The target was a GNAT family acetyltransferase from Pseudoramibacter alactolyticus.

Target sequence: MKGRFEIVEIRMQAGLPPDARTIRQTVFVDEQGFHDEFDALDKTATHLVAYENNQAVGCCRFYRDASGAYHIGRIAVIRTHRGEGFGAQMVMAAEKVLKGRGVPILQLSAQVRVQSFYEKLGYAAKGENYLDEFCEHITMEKTLA

Starting binder sequence: MVEEVTLSLEDYIEMLEIMIENGLVDPEVKQILNRLKRGEPLTDEDREKLQELYKEMERISDR

Here is the predicted structure of the unmutated complex.
């Protein structure tokens, strides 16, 4: 039986894939209670979707903001597949793509409850905690060079 | 257009190295990493240990 922590198949495309929309609806809206989950960035961002046995199990997106800085966000893994390393693999896959494009720094806005996950992947907090809706967030960044 | 993003064994090794550098203190995972670097395959016991690691890092779902 194929181990869940093994390397997962990741697909990448511009614009919001249906599988990513479904995962984000389930995870961020239905499960976590966020409002206004889908935004204008979905149309221009690059989206990654992770597949295990042809099932979409996770997603994330990255985009370049107006200042030229790159951000990753909307990192989600479906409940049945959490704790298997798929989130880390999606973040590393995005970093690999961006490093190959010569992007020097990747930023994110982390929910504070998962700050340690990003710290183990080499991200460092930048600035102070802030509220986004009902939970605290912190900006974090990693040098890709 | 849909593209595949291929993570190699070397990318996976780098992921584990980064985690160790950033506070993962687990001698068994370091031994697993050293065997991977020598080209040895993961055992079922190695996979179980790595799964414990990922559960400890908490599940990611971050808006």
């Amino acid at each position: 039986m194929k181990g869940r922590f093994e390397i997962v198949e990741i697909r990448m495309q511009a614009g919001l894939p249906p599988d990513a929309r479904t995962i984000r609806q389930t995870v961020f809206v239905d499960e976590q209670g966020f409002h206004d989950e889908f935004d204008a960035l979905d149309k221009t961002a690059t989206h990654l979707v992770a597949y295990e046995n042809n099932q979409a199990v996770g997603c994330c997106r990255f985009y370049r903001d107006a200042s030229g800085a790159y951000h990753i966000g909307r990192i989600a893994v479906i409940r049945t597949h959490r704790g298997e390393g798929f989130g880390a693999q999606m973040v590393m896959a995005a970093e690999k793509v961006l490093k190959g494009r010569g992007v020097p720094i990747l930023q994110l806005s982390a929910q504070v409850r998962v700050q340690s996950f990003y710290e183990k992947l080499g991200y460092a907090a930048k600035g102070e905690n802030y509220l986004d809706e009902f939970c605290e967030h912190i900006t974090m960044e990693k040098t890709l060079a | 257009m849909v593209e595949e993003v291929t993570l190699s064994l070397e990318d996976y090794i780098e992921m584990l190295e980064i985690m160790i550098e950033n506070g993962l203190v687990d001698p068994e995972v370091k031994q697993i990493l050293n065997r991977l670097k020598r080209g040895e395959p993961l055992t079922d016991e190695d996979r179980e240990k790595l799964q414990e690691l990922y559960k400890e890092m908490e599940r990611i779902s971050d808006r």

Every structure and binding outcome described here was predicted by computation, and none was measured.

In trial 1, p.Val2Glu/p.Met57Glu was predicted to be harmful. Binder Met57 had rested against target Phe117 and Lys120, whereas glutamate hydrogen-bonded to the backbone of target Gly85, Gly87 and Ala88. Binder position 2 also lost target Gln13, so either substitution could have been responsible. The parent sequence, meaning the best design so far, stayed unchanged.

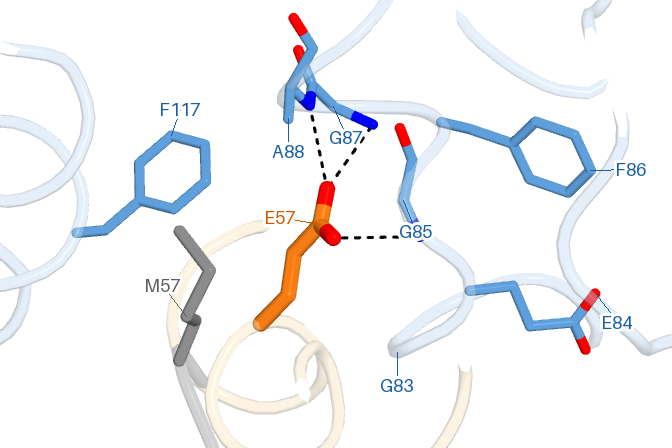
p.Met57Glu near target Gly85, Ala88 and Phe117, with the old binder overlaid on the new pose, the old side chain gray, the new orange and target residues blue. Dashes in these pictures mark polar contacts in a single prediction; the text goes by what most predictions agree on, which may be fewer bonds.

Trial 2, p.Glu4Asp/p.Asn22Gly/p.Asp62Asn, was predicted to be harmful and was discarded. Binder position 4 remained acidic beside target Glu9, and Gly22 gave up contact with target Lys120. Binder Asn62 shifted its backbone pairing from target Arg74 to Ile75. The three effects could not be separated.

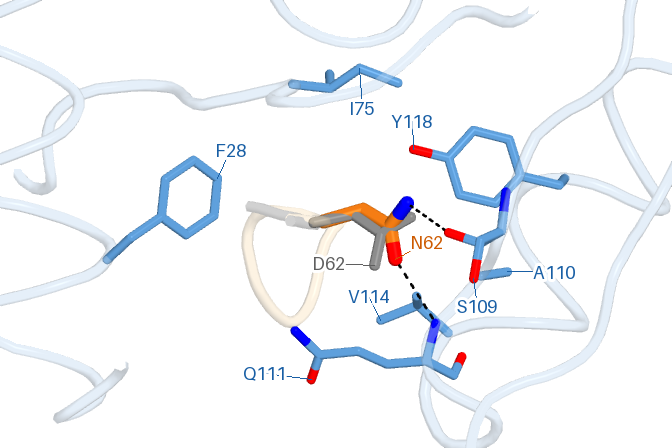
p.Asp62Asn among target Ile75, Ser109, Gln111 and Tyr118.

For p.Leu7Asp, in trial 3, the predicted effect was harmful. Leucine in this binder loop had lain against target helix residues Gln89 and Ala93, while aspartate only grazed the surface. A short, charged side chain probably could not replace that nonpolar packing, and leucine was retained.

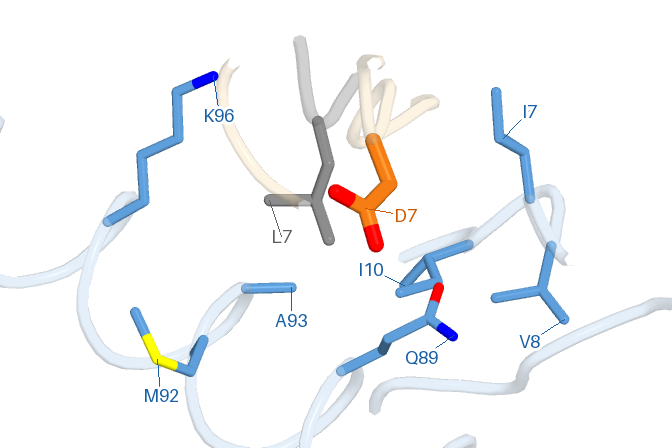
p.Leu7Asp beside target Ile7, Gln89 and Ala93.

Trial 4 introduced p.Glu3Lys, which was predicted to be harmless, leaving the parent sequence in place. Both residues paired the binder strand with target Met12 through the backbone, which plausibly explained why reversing the charge mattered little.

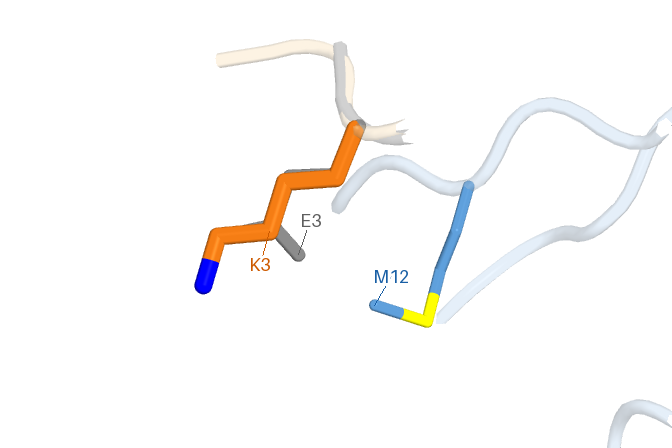
p.Glu3Lys next to target Met12.

The substitution in trial 5, p.Tyr54Trp, was predicted to be helpful and entered the parent sequence. Both rings, on the binder's third helix, covered target Gly83, Glu84 and Gly85, but tryptophan contacted target Ala88 in place of Phe5. Glycines leave the backbone exposed, and the broader indole may have covered it better.

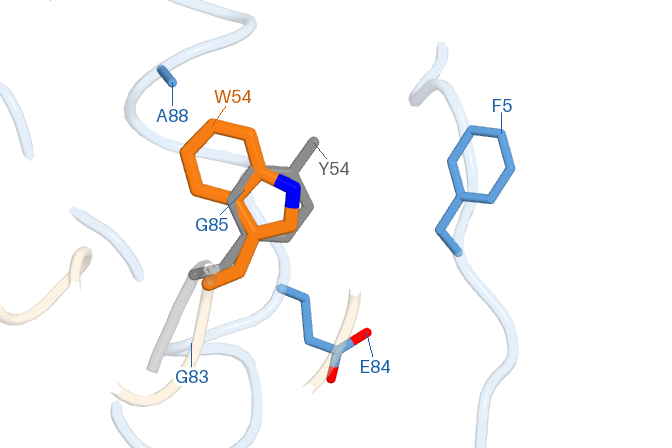
p.Tyr54Trp with target Phe5, Gly83 to Gly85, and Ala88.

In trial 6, p.Met19Asp was predicted to be severely harmful and was rejected. Methionine on the binder's first helix had nestled against target Lys120 and Leu121. Aspartate scarcely reached the lysine, and neighboring binder residues Met15 and Ile18 each lost a contact. This patch apparently needed nonpolar bulk more than an opposite charge.

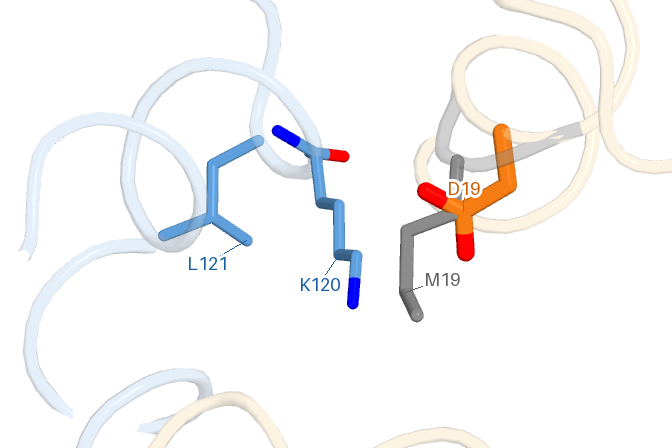
p.Met19Asp facing target Lys120 and Leu121.

Trial 7, p.Arg59Lys/p.Ile60Pro, was predicted to be helpful, and both substitutions were carried forward. In the binder's tail, position 59 exchanged a backbone hydrogen bond to target Arg113 for packing against Val114. Binder Ile60 had contacted target Gly87 and Phe117, whereas proline only brushed Arg113 and Val114. These contacts did not explain the gain, although proline may have restricted the tail to a favorable shape.

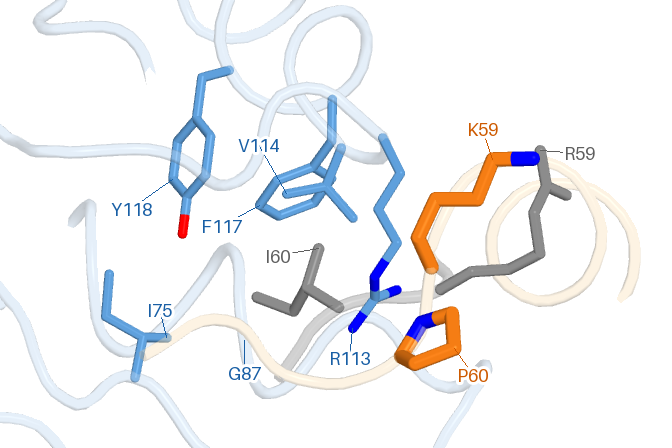
p.Arg59Lys/p.Ile60Pro near target Gly87, Arg113, Val114 and Phe117.

With p.Asn22Leu/p.Glu48Tyr, trial 8 produced a change predicted to be severely harmful. Binder Asn22 had leaned on target Lys120, which leucine merely skimmed, and binder position 48 lost target Gly3. Binder Met15 and Ile18 lost contacts too, suggesting a disturbed first helix. Neither substitution was kept.

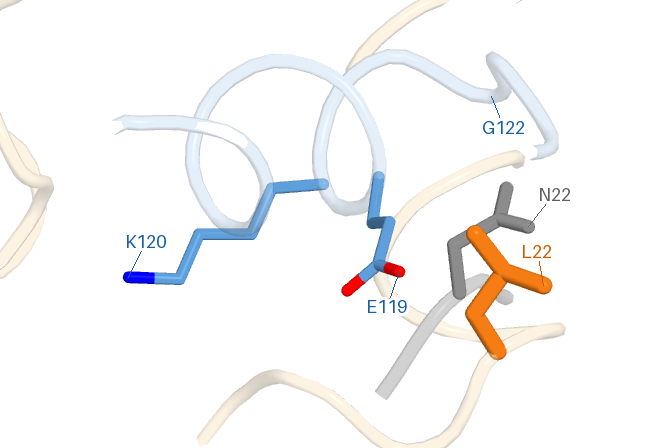
p.Asn22Leu beside target Glu119, Lys120 and Gly122.

Trial 9 tested p.Met15Gln/p.Met57Leu, a pair predicted to be very harmful. Binder Gln15 lost target Ala88 and placed a polar amide against Met92 and Leu121. Binder Leu57 made only glancing contact with target Phe117. Either change could have weakened hydrophobic packing, and both methionines stayed.

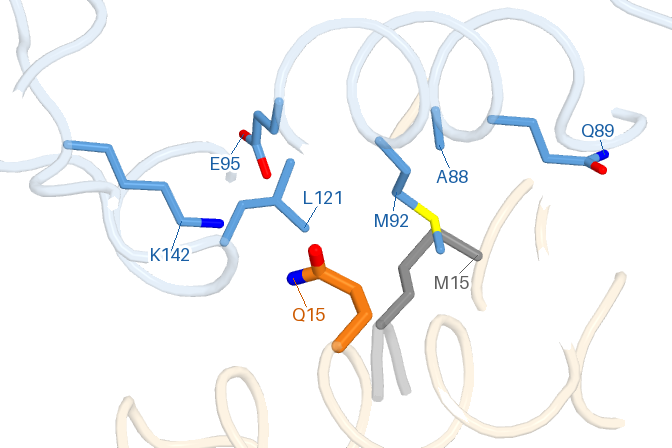
p.Met15Gln among target Ala88, Met92 and Leu121.

In trial 10, p.Met19Phe/p.Ser61Glu was predicted to be strongly harmful and was dropped. Binder Phe19 kept target Leu121 and added Lys120. Binder Ser61 had engaged target Gln32, Ala76 and Val77, but glutamate lost all three. A displaced tail or an awkward aromatic ring could each have contributed.

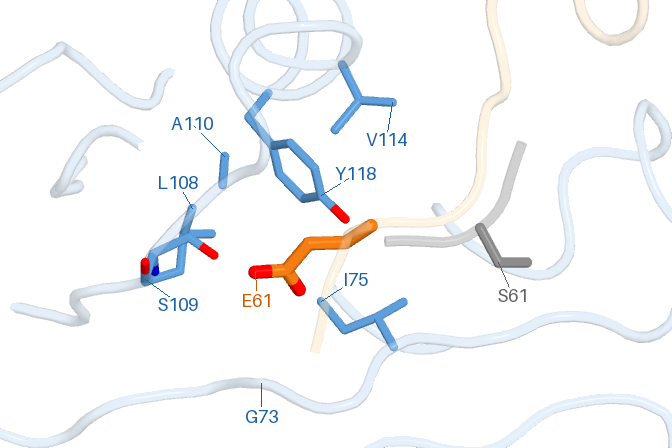
p.Ser61Glu near target Ile75, Val114 and Tyr118, with the old binder overlaid on the new pose.

The combination in trial 11, p.Val5Trp/p.Asp62Tyr/p.Arg63His, was predicted to be harmful and was not adopted. Binder Trp5 preserved strand pairing with target Ile10 but lost Ala93, and binder Tyr62 gained target Phe117 but lost a hydrogen bond to Gln111. Binder His63 lacked arginine's salt bridges to target Glu37 and Glu133, one plausible cost among several.

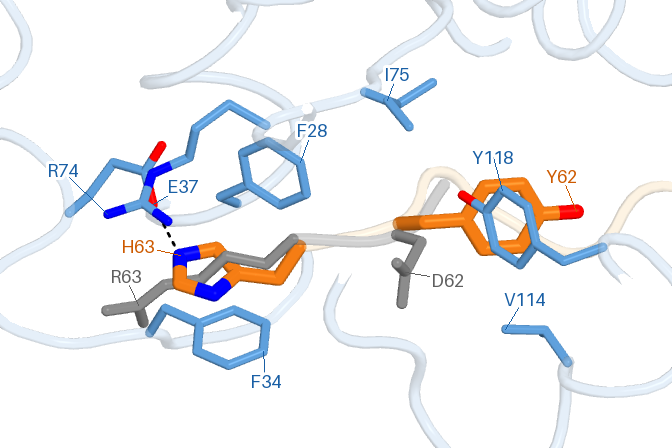
p.Asp62Tyr/p.Arg63His with target Phe28, Phe34, Glu37 and Tyr118.

Trial 12, p.Tyr12Phe, was predicted to be harmful, so tyrosine remained in the binder's first helix. Both rings touched target Phe5. Binder Asp11 lost contact with target Met92, but the contacts did not reveal why the hydroxyl mattered.

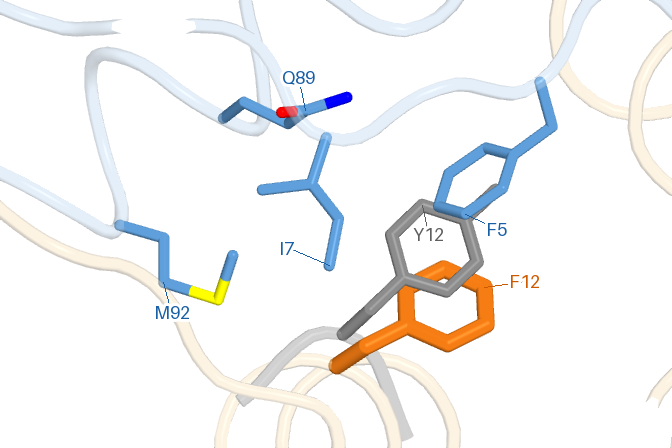
p.Tyr12Phe near target Phe5, Gln89 and Met92.

For p.Lys59His/p.Arg63Asp, in trial 13, a harmful effect was predicted, and the parent sequence stood. Binder position 59 moved from target Val114 to Arg82 and Phe117. Binder Asp63 kept only target Phe28, losing both salt bridges. An acid probably suited the neighborhood of target Glu37 and Glu133 poorly, although its effect was not isolated.

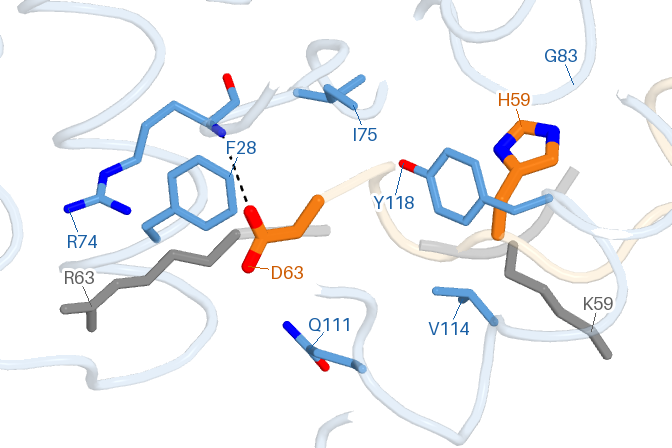
p.Lys59His/p.Arg63Asp with target Phe28, Arg74 and Val114.

In trial 14, the reversion p.Lys59Arg was predicted to be harmless. Either side chain contacted target Val114, and lysine was retained. This indifference suggested that binder Pro60 had supplied the benefit in trial 7.

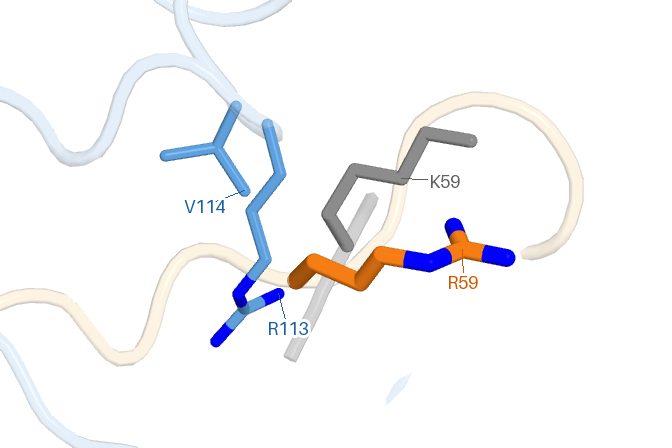
p.Lys59Arg beside target Arg113 and Val114.

Trial 15 combined p.Arg47His/p.Ser61Glu/p.Asp62Thr, which was predicted to be helpful and gave the new parent sequence. On the binder's third helix, His47 added hydrogen bonds to target Arg4 and the Phe5 backbone. Binder Glu61 formed a salt bridge with target Arg82 and kept the bond to Val77, while binder Thr62 paired with the backbones of both target Arg74 and Ile75. No substitution could be credited alone. Glu61 had lacked these contacts in trial 10, so its fit seemed to depend on the accompanying residues.

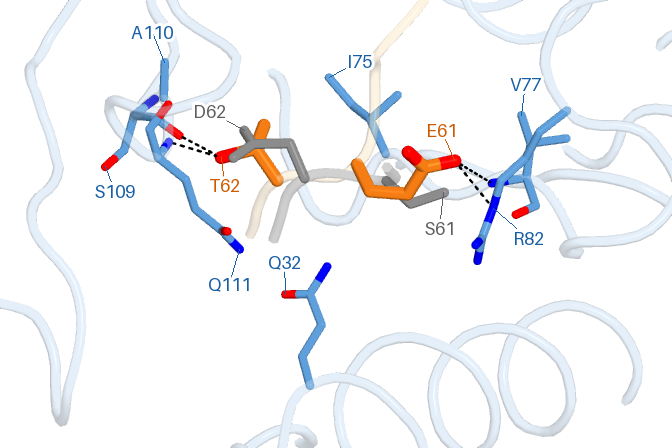
p.Ser61Glu/p.Asp62Thr among target Ile75, Val77, Arg82 and Gln111.

The pair in trial 16, p.Glu14His/p.Met19Leu, was predicted to be harmless but was not carried forward. Binder His14 gained target Met92, while binder Leu19 held target Lys120 and released Leu121. Leucine may have been an adequate aliphatic replacement, or the gain and loss may have canceled.

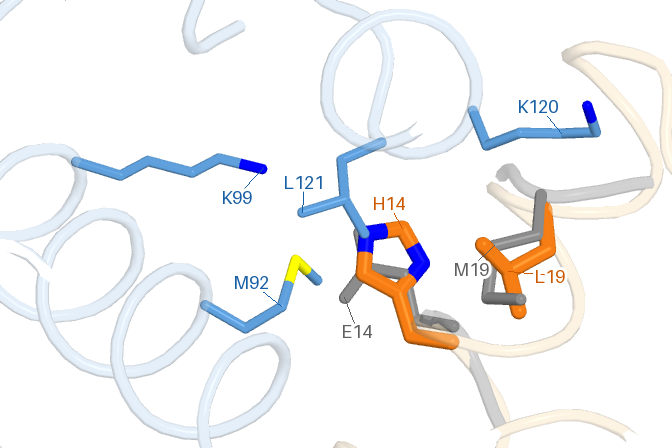
p.Glu14His/p.Met19Leu near target Met92, Lys99, Lys120 and Leu121.

In trial 17, p.Lys30Ile was predicted to be harmless, and the parent sequence was kept. Neither residue at this site on the binder's second helix made lasting contact with the target.

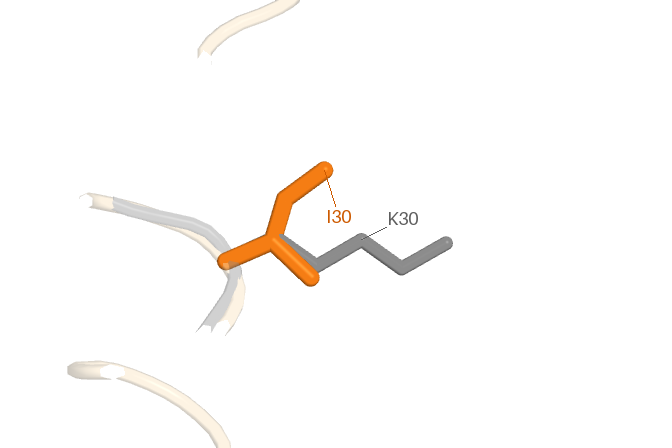
p.Lys30Ile, with no target residue close enough to draw.

Trial 18, p.Glu3Lys/p.Glu61Met, was predicted to be harmful and was set aside. Binder Lys3 still paired with target Met12. Binder Met61 touched target Ala76 but forfeited the Arg82 salt bridge and the Val77 hydrogen bond. Because p.Glu3Lys alone had appeared harmless in an earlier parent sequence, methionine was the likelier cause.

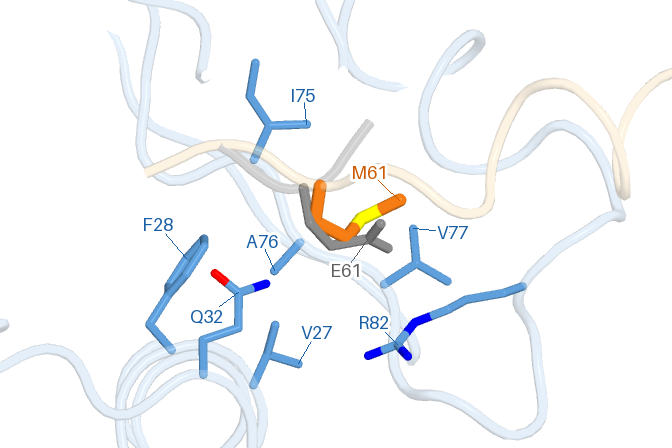
p.Glu61Met beside target Val27, Ala76, Val77 and Arg82.

The best design overall came from trial 15 and carried p.Arg47His/p.Tyr54Trp/p.Arg59Lys/p.Ile60Pro/p.Ser61Glu/p.Asp62Thr. Together these substitutions were predicted to be very helpful relative to the start, and the interface was modeled with confidence.

Final binder sequence: MVEEVTLSLEDYIEMLEIMIENGLVDPEVKQILNRLKRGEPLTDEDHEKLQELWKEMEKPETR

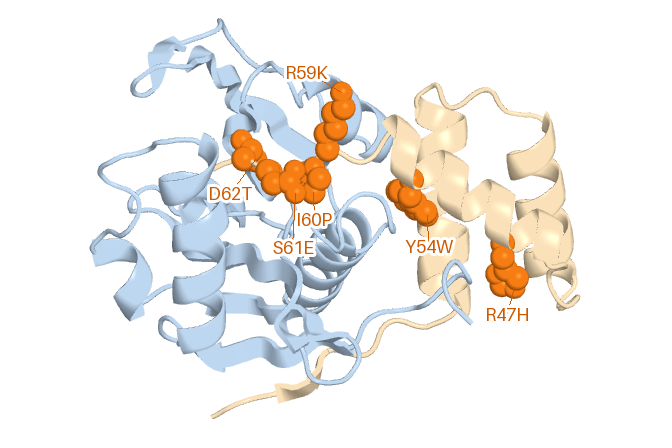
The final complex, with the target pale blue, the binder pale orange and side chains that differ from the start as orange spheres.

The predictions favored a binder anchored at both ends, with nonpolar packing between. Binder positions 3 and 5 paired with the target strand through their backbones. Binder Leu7, Met15, Met19 and Met57 supplied aliphatic contact with the target helices bearing Met92 and Phe117, and binder Trp54 spread a broad ring over the target's glycine-rich loop. In the binder's tail, the preferred combination was a rigid Pro60, an acidic Glu61 facing target Arg82, a backbone-paired Thr62, and a basic Arg63 bridging target Glu37 and Glu133.

The predictions disfavored aspartate at binder positions 7 and 19 and removal of the Tyr12 hydroxyl. On the weaker evidence of combined substitutions, they also argued against replacing binder Met15, Asn22, Met57, Glu61 or Arg63. Binder positions 3 and 30 tolerated the changes tried, and position 59 accepted either lysine or arginine.